# Sequence changes in a minibinder against a putative tyrosyl/methionyl-tRNA synthetase

The target is a putative tyrosyl/methionyl-tRNA synthetase from Metakinetoplastina, or possibly one domain of it.

Target sequence: MEGPFLSRSIQYVERWLAEIVATKGTRAAATGSSEKAVAQKRGKATATAAAETGATSMSKCRFVVGRVNSVRPHPESQKLYIEEIDLGEEGGKCRTILSGLQEYVKQEDFLNRLVLVIANLEPRKIGGIPSEGMVLCASCNDEGSRSVVLLDVPEGTPVGERILFEGHEGPYEPVLKKKLAKHFEEVAAELRTNDKGEVVWRDMPFRTSCGIITASIPNGSVS

Starting minibinder: GEEELKLLDKLESIVDEEIDNIPSRFYPVVFMPEDDEELFEALLNVLFYFDVLFPDGGGNIPEEIRKRAKRKFKEAVEKLKKKIRSR

All structures and binding outcomes here are computational predictions, and none has been measured.

## Leu47Val + Asp51Tyr

The first mutant shortens Leu47 and replaces acidic Asp51 with an aromatic residue, both in the binder's third helix. The starting design, which serves as the baseline, cannot be placed reliably on the target, so neither residue has known partners. Predicted affinity falls. The mutant's placement is also uncertain, and neither change can be singled out.

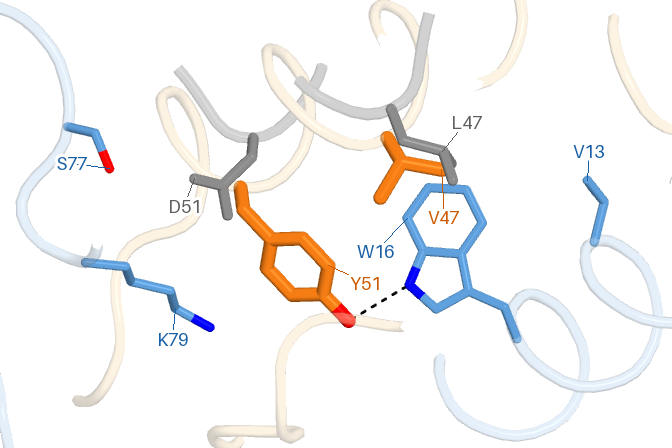
Leu47Val and Asp51Tyr, with old side chains in gray, new ones in orange, and target Val13, Trp16, Ser77 and Lys79 in blue. Dashes in these pictures mark polar contacts in a single prediction; the text follows the consensus of the predictions, so the two can differ.

## Glu37Leu + Pro55His + Arg68Thr

These changes remove charges from the binder's third and fourth helices and a proline from the loop between them, all at positions without established contacts. The mutant ranks worse. It finds no dependable orientation, leaving the loss without a structural explanation.

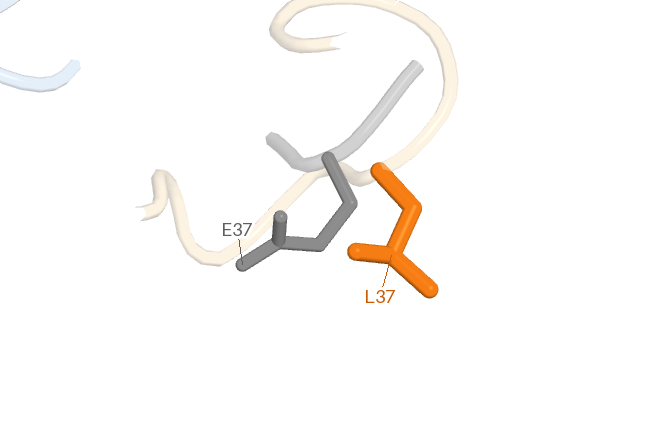
Glu37Leu, with the old binder superposed on the new pose and no target residue near enough to draw.

## Phe31Glu + Leu47Val + Val52Met

Here an acid replaces Phe31 in the binder's second helix, while the third helix is trimmed at Leu47 and lengthened at Val52. Their original partners are unknown. Computed binding goes down, and the complex remains ill defined. Leu47Val has now appeared in two weaker mutants, but never alone, so its role is unproven.

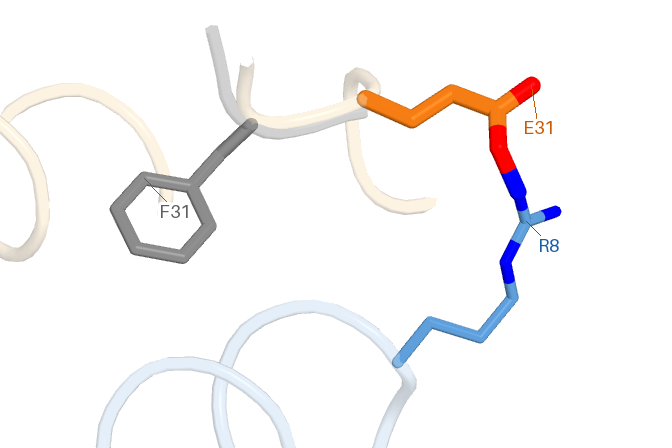
Phe31Glu beside target Arg8, with the old binder overlaid on the new pose.

## Leu43His + Phe48Gly

Two hydrophobic residues of the binder's third helix, neither with assignable contacts, give way to histidine and glycine. The modelled interaction gets weaker. No trustworthy pose emerges, although removing nonpolar surface and putting flexible glycine into a helix are both plausible costs.

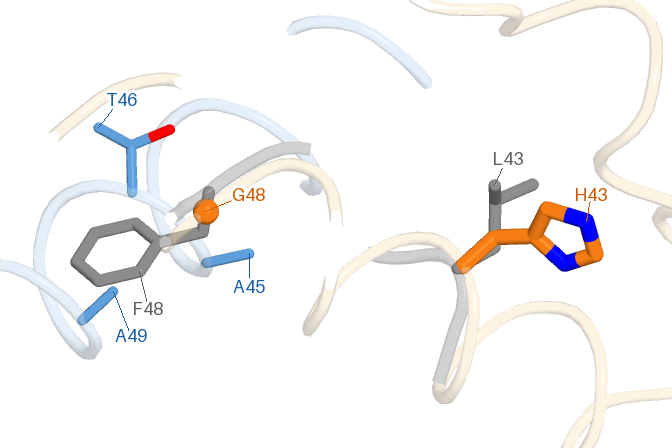
Leu43His and Phe48Gly near target Ala45, Thr46 and Ala49, with the old binder superposed on the new pose.

## Leu11Val

Leu11, in the binder's first helix and without a defined partner, becomes the smaller, branched valine. Predicted affinity is essentially unchanged, so the baseline stays. Val11 rests against target Leu17, a reasonable nonpolar pairing that brings no evident advantage.

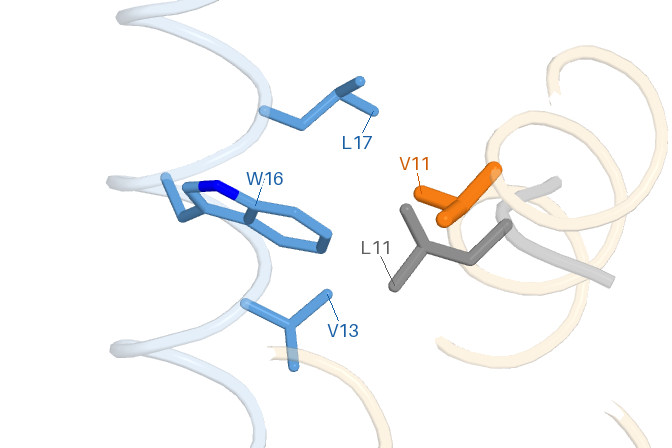
Leu11Val with target Val13, Trp16 and Leu17.

## Phe26Ala + Pro28Val + Arg68His

This mutant removes an aromatic ring and a proline from the binder's second helix and replaces Arg68 in the fourth. None has a reliable contact in the baseline. The two designs rank about equally. Ala26 grazes target Tyr12 and Glu35, Val28 brushes target Tyr12, and His68 just reaches target Glu76. Such marginal contacts probably add little.

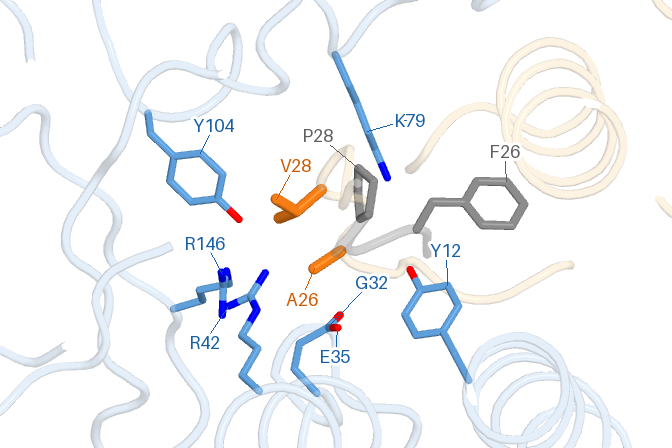
Phe26Ala and Pro28Val amid target residues including Tyr12, Glu35 and Arg42.

## Phe48Asp

Phe48, whose partners in the baseline are unresolved, becomes a small acid in the binder's third helix. The mutant underperforms in silico. Its pose is unreliable, but this change stands alone, and together with the earlier glycine mutant it suggests that the position needs hydrophobic bulk.

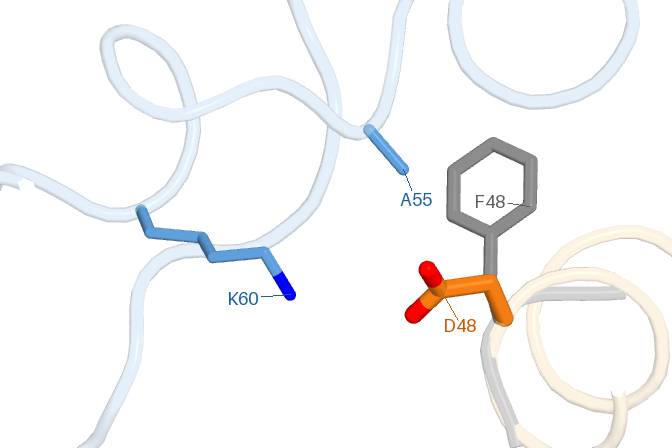
Phe48Asp near target Ala55 and Lys60, with the old binder overlaid on the new pose.

## Leu7Phe + Phe26Tyr

The binder gains a ring at Leu7 in its first helix and a hydroxyl at Phe26 in its second, neither having known contacts. Computed binding holds roughly level and the baseline is retained. The binder still lacks a settled orientation, so the contacts offer no explanation.

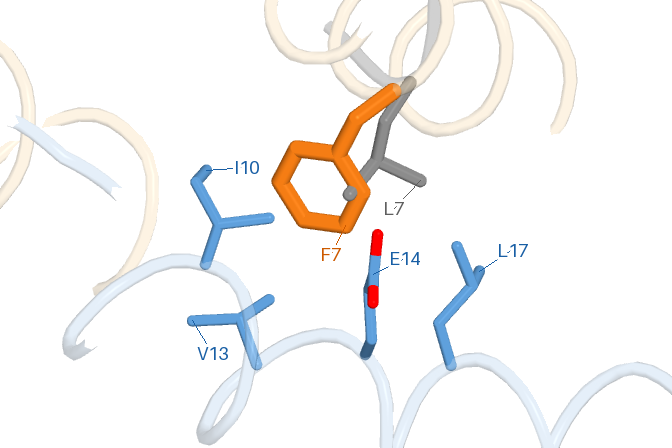
Leu7Phe with target Ile10, Val13, Glu14 and Leu17.

## Leu11Met

Binder Leu11, still without an assigned partner, now becomes the longer, more flexible methionine. The modelled interaction is about as strong as before. Met11 lies against target Val13 and Leu17. Since valine is also neutral, this position seems tolerant of different aliphatic shapes.

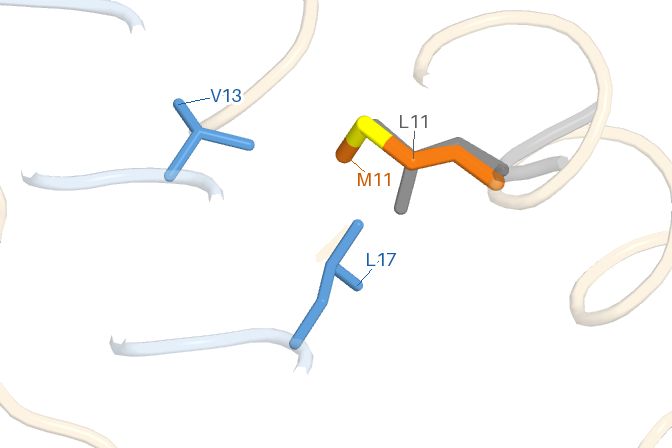
Leu11Met beside target Val13 and Leu17.

## Phe50Leu

Leucine replaces Phe50, a residue of the binder's third helix with no established contacts. The ranking hardly moves, and the starting design remains the baseline. Placement is again uncertain, though keeping the position hydrophobic may be why the change is tolerated.

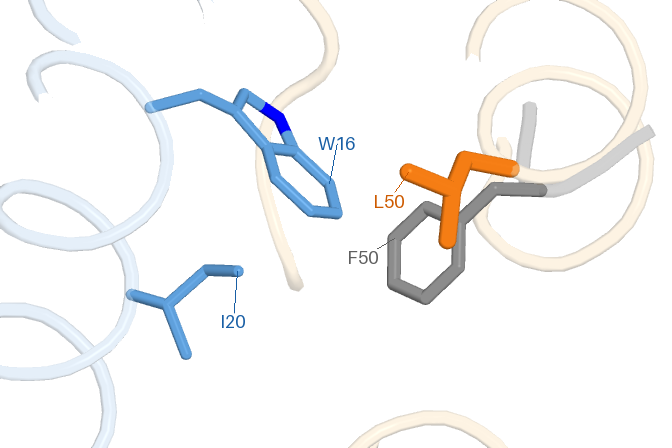
Phe50Leu with target Trp16 and Ile20.

## Tyr27Met + Val30Ser

In the binder's second helix, Tyr27 becomes a flexible nonpolar residue and Val30 a small polar one. Neither has defined partners beforehand. Predicted affinity rises, and this mutant becomes the baseline. The binder now has a credible pose, with Met27 against target Leu80 and Ser30 against target Met134. Less bulky side chains may let the helix settle on this hydrophobic surface, but the two contributions cannot be separated.

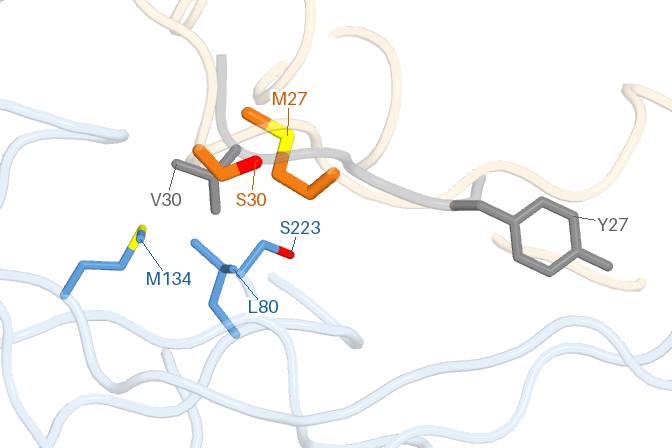
Tyr27Met and Val30Ser with target Leu80, Met134 and Ser223, the old binder superposed on the new pose.

## Phe31Tyr + Glu41Gln + Ile65Arg

Binder Phe31 packs against target Ser9 and Tyr12. Glu41, in the third helix, leans on target Lys125 and hydrogen-bonds to its backbone, while Ile65, in the fourth, skims target Pro75 and Glu76. With all three replaced, the mutant outperforms the baseline in silico and takes its place.

The pose shifts, bringing Tyr31 onto target Leu121 and Met134. Gln41 keeps the same contacts, and Arg65 only grazes target Pro75. Binder Glu3 and Glu4 pick up target Pro4, with Glu4 also bonding to the backbone of target Phe5, while binder Leu7, Ile14 and Leu43 each lose a contact. The aromatic ring's new hydrophobic seat is a plausible source of the gain, though no mutant isolates it.

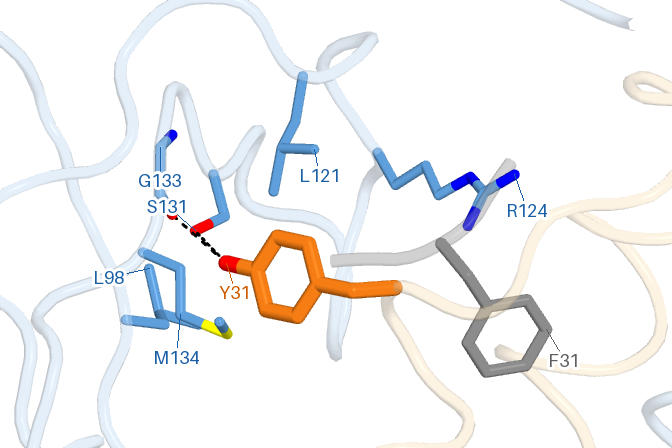
Phe31Tyr among target Leu121, Arg124, Ser131 and Met134, with the old binder overlaid on the new pose.

## Glu4Tyr

Glu4, in the binder's first helix, lies along target Pro4, Phe5, Leu6 and Ile10 and hydrogen-bonds to the backbone of Phe5 and Leu6. With tyrosine in its place, computed binding goes down and the baseline stands.

Tyr4 touches target Leu6, Ser9 and Ile10 and bonds to Ser9, but both backbone bonds disappear. The pose moves, adding some hydrophobic contacts elsewhere while breaking the salt bridge from binder Lys10 to target Glu14. A carboxylate can accept hydrogen bonds from neighbouring backbone amides together, an anchor that tyrosine probably cannot reproduce.

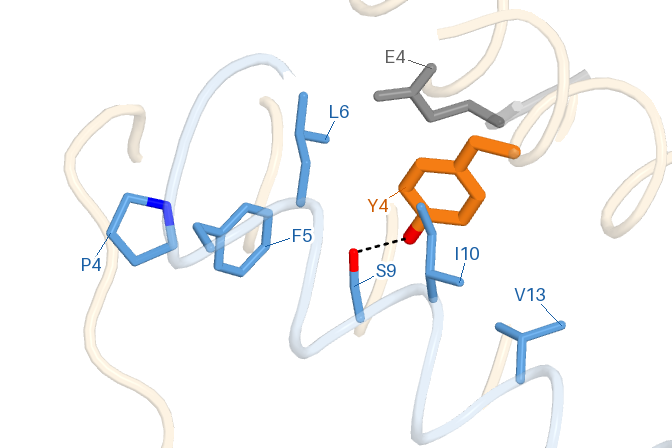
Glu4Tyr with target Pro4, Phe5, Leu6, Ser9 and Ile10.

## Pro28Met

Pro28, in the binder's second helix, touches only target Tyr12. Substituting methionine makes the modelled interaction stronger, and the change is carried forward.

Met28 keeps that contact and extends to target Met134 and Ser223. Nearby, binder Val29 gains target Val13, and Tyr31 gains target Arg124 and Ile126, although binder Glu37 loses its salt bridge to target Arg124. Longer reach and better seating of the helix may explain the gain. Valine did not help here earlier, but it came with other changes in a different background.

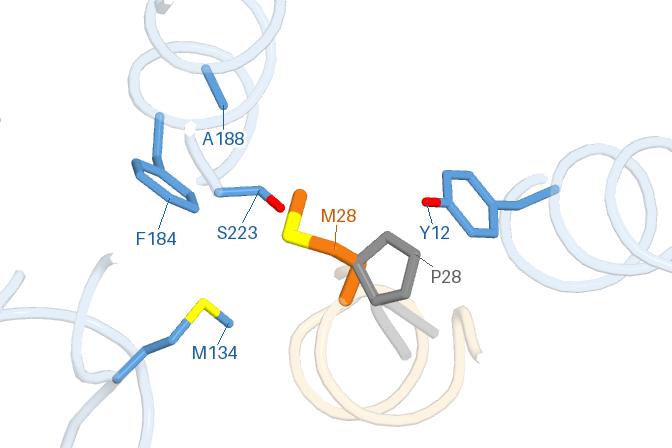
Pro28Met with target Tyr12, Met134, Phe184 and Ser223.

## Met32Trp + Arg87Asn

Met32, in the loop after the binder's second helix, packs against target Arg8 and Tyr12, and its backbone hydrogen-bonds to target Arg124. The binder's terminal Arg87 touches target Phe5. The double mutant ranks worse and is set aside.

Trp32 retains the packing and adds target Glu185, but loses the backbone bond, while Asn87 still touches target Phe5. Binder Val29 and Ser30 each lose a contact, and Tyr31 no longer bonds to the backbone of target Ser131. The bulky indole may displace this segment, although a cost from Arg87Asn cannot be excluded.

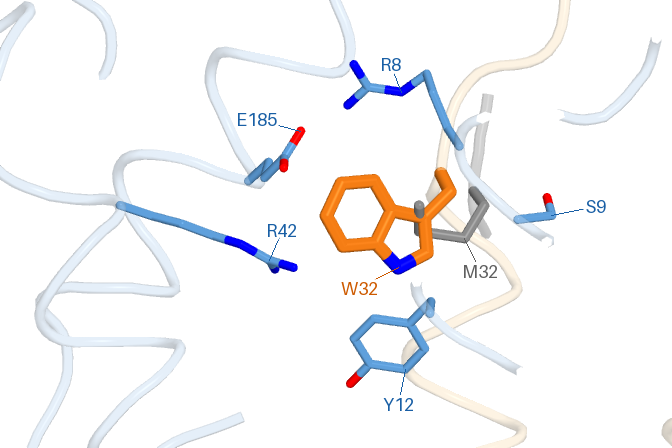
Met32Trp with target Arg8, Ser9, Tyr12, Arg42 and Glu185.

## Phe26Leu + Met28Tyr + Asp56Glu

In the binder's second helix, Phe26 contacts target Ile126, and Met28 contacts target Tyr12, Met134 and Ser223. Binder Asp56, in a loop, packs against and hydrogen-bonds to target Tyr104, and its backbone bonds to target Glu103 despite their like charges. When all three change, predicted affinity rises, giving a new baseline.

Leu26 sits against target Trp16 and Leu80, Tyr28 retains only target Tyr12, and Glu56 repeats the aspartate's interactions. The binder's Leu11, Ile14 and Glu17 gain target Val13, Ile20 and Lys24, respectively. An unfavorable approach of binder Arg25 to target Arg146 disappears, as does the salt bridge from binder Lys10 to target Glu14. Leucine's nonpolar fit may help, but credit belongs to the set. Methionine's extra contacts appear dispensable in this combination.

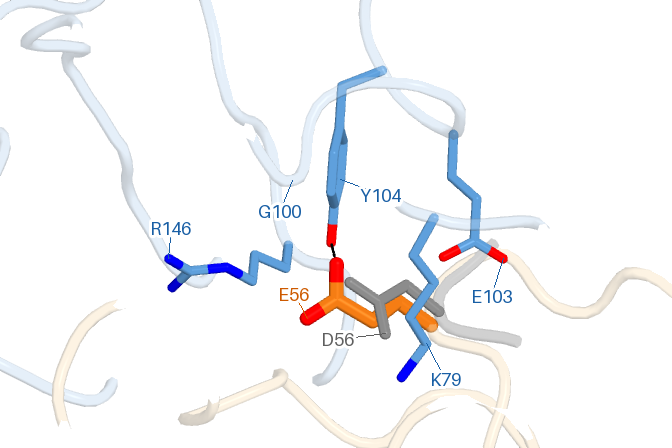
Asp56Glu with target Lys79, Gly100, Glu103, Tyr104 and Arg146.

## What the target wants from a binder

The best design overall carries Phe26Leu + Tyr27Met + Pro28Tyr + Val30Ser + Phe31Tyr + Glu41Gln + Asp56Glu + Ile65Arg. It ranks far better than the start and has a confidently predicted interface.

Final sequence: GEEELKLLDKLESIVDEEIDNIPSRLMYVSYMPEDDEELFQALLNVLFYFDVLFPEGGGNIPEERRKRAKRKFKEAVEKLKKKIRSR

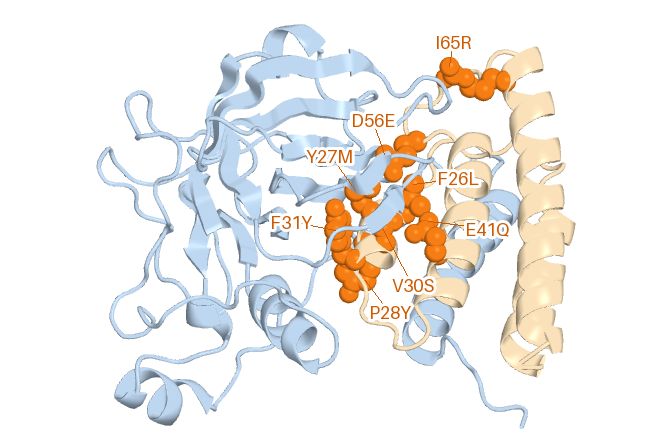
The final complex, with the target in pale blue, the binder in pale orange, and side chains that differ from the start as orange spheres.

The predictions favor close packing by the binder's second helix, which changes in every improved mutant. Flexible aliphatic residues at 26 and 27 meet target Trp16, Leu80 and Ile126, while methionine or tyrosine at 28 covers target Tyr12. Small Ser30 lies against target Ile126. Tyr31 combines packing on target Leu121, Arg124 and Met134 with hydrogen bonds to target Ser131 and Gly133. Most of these residues arrive in groups, so their individual importance is uncertain.

The models also favor keeping the binder's third helix hydrophobic, notably at Phe48, which contacts target His74, Leu80 and Ile126. Aliphatic residues in its first helix match target Val13, Leu17 and Ile20. Polar anchors complete the interface: binder Glu4 bonds to the backbone of target Phe5 and Leu6, and binder Glu17, Asp51 and Arg68 form salt bridges with target Lys24, Lys79 and Glu76, respectively.

The predictions argue most directly against tyrosine at binder position 4 and aspartate at 48. Glycine at 48, glutamate at 31, tryptophan at 32 and valine at 47 are also suspect, although each appears only alongside other changes.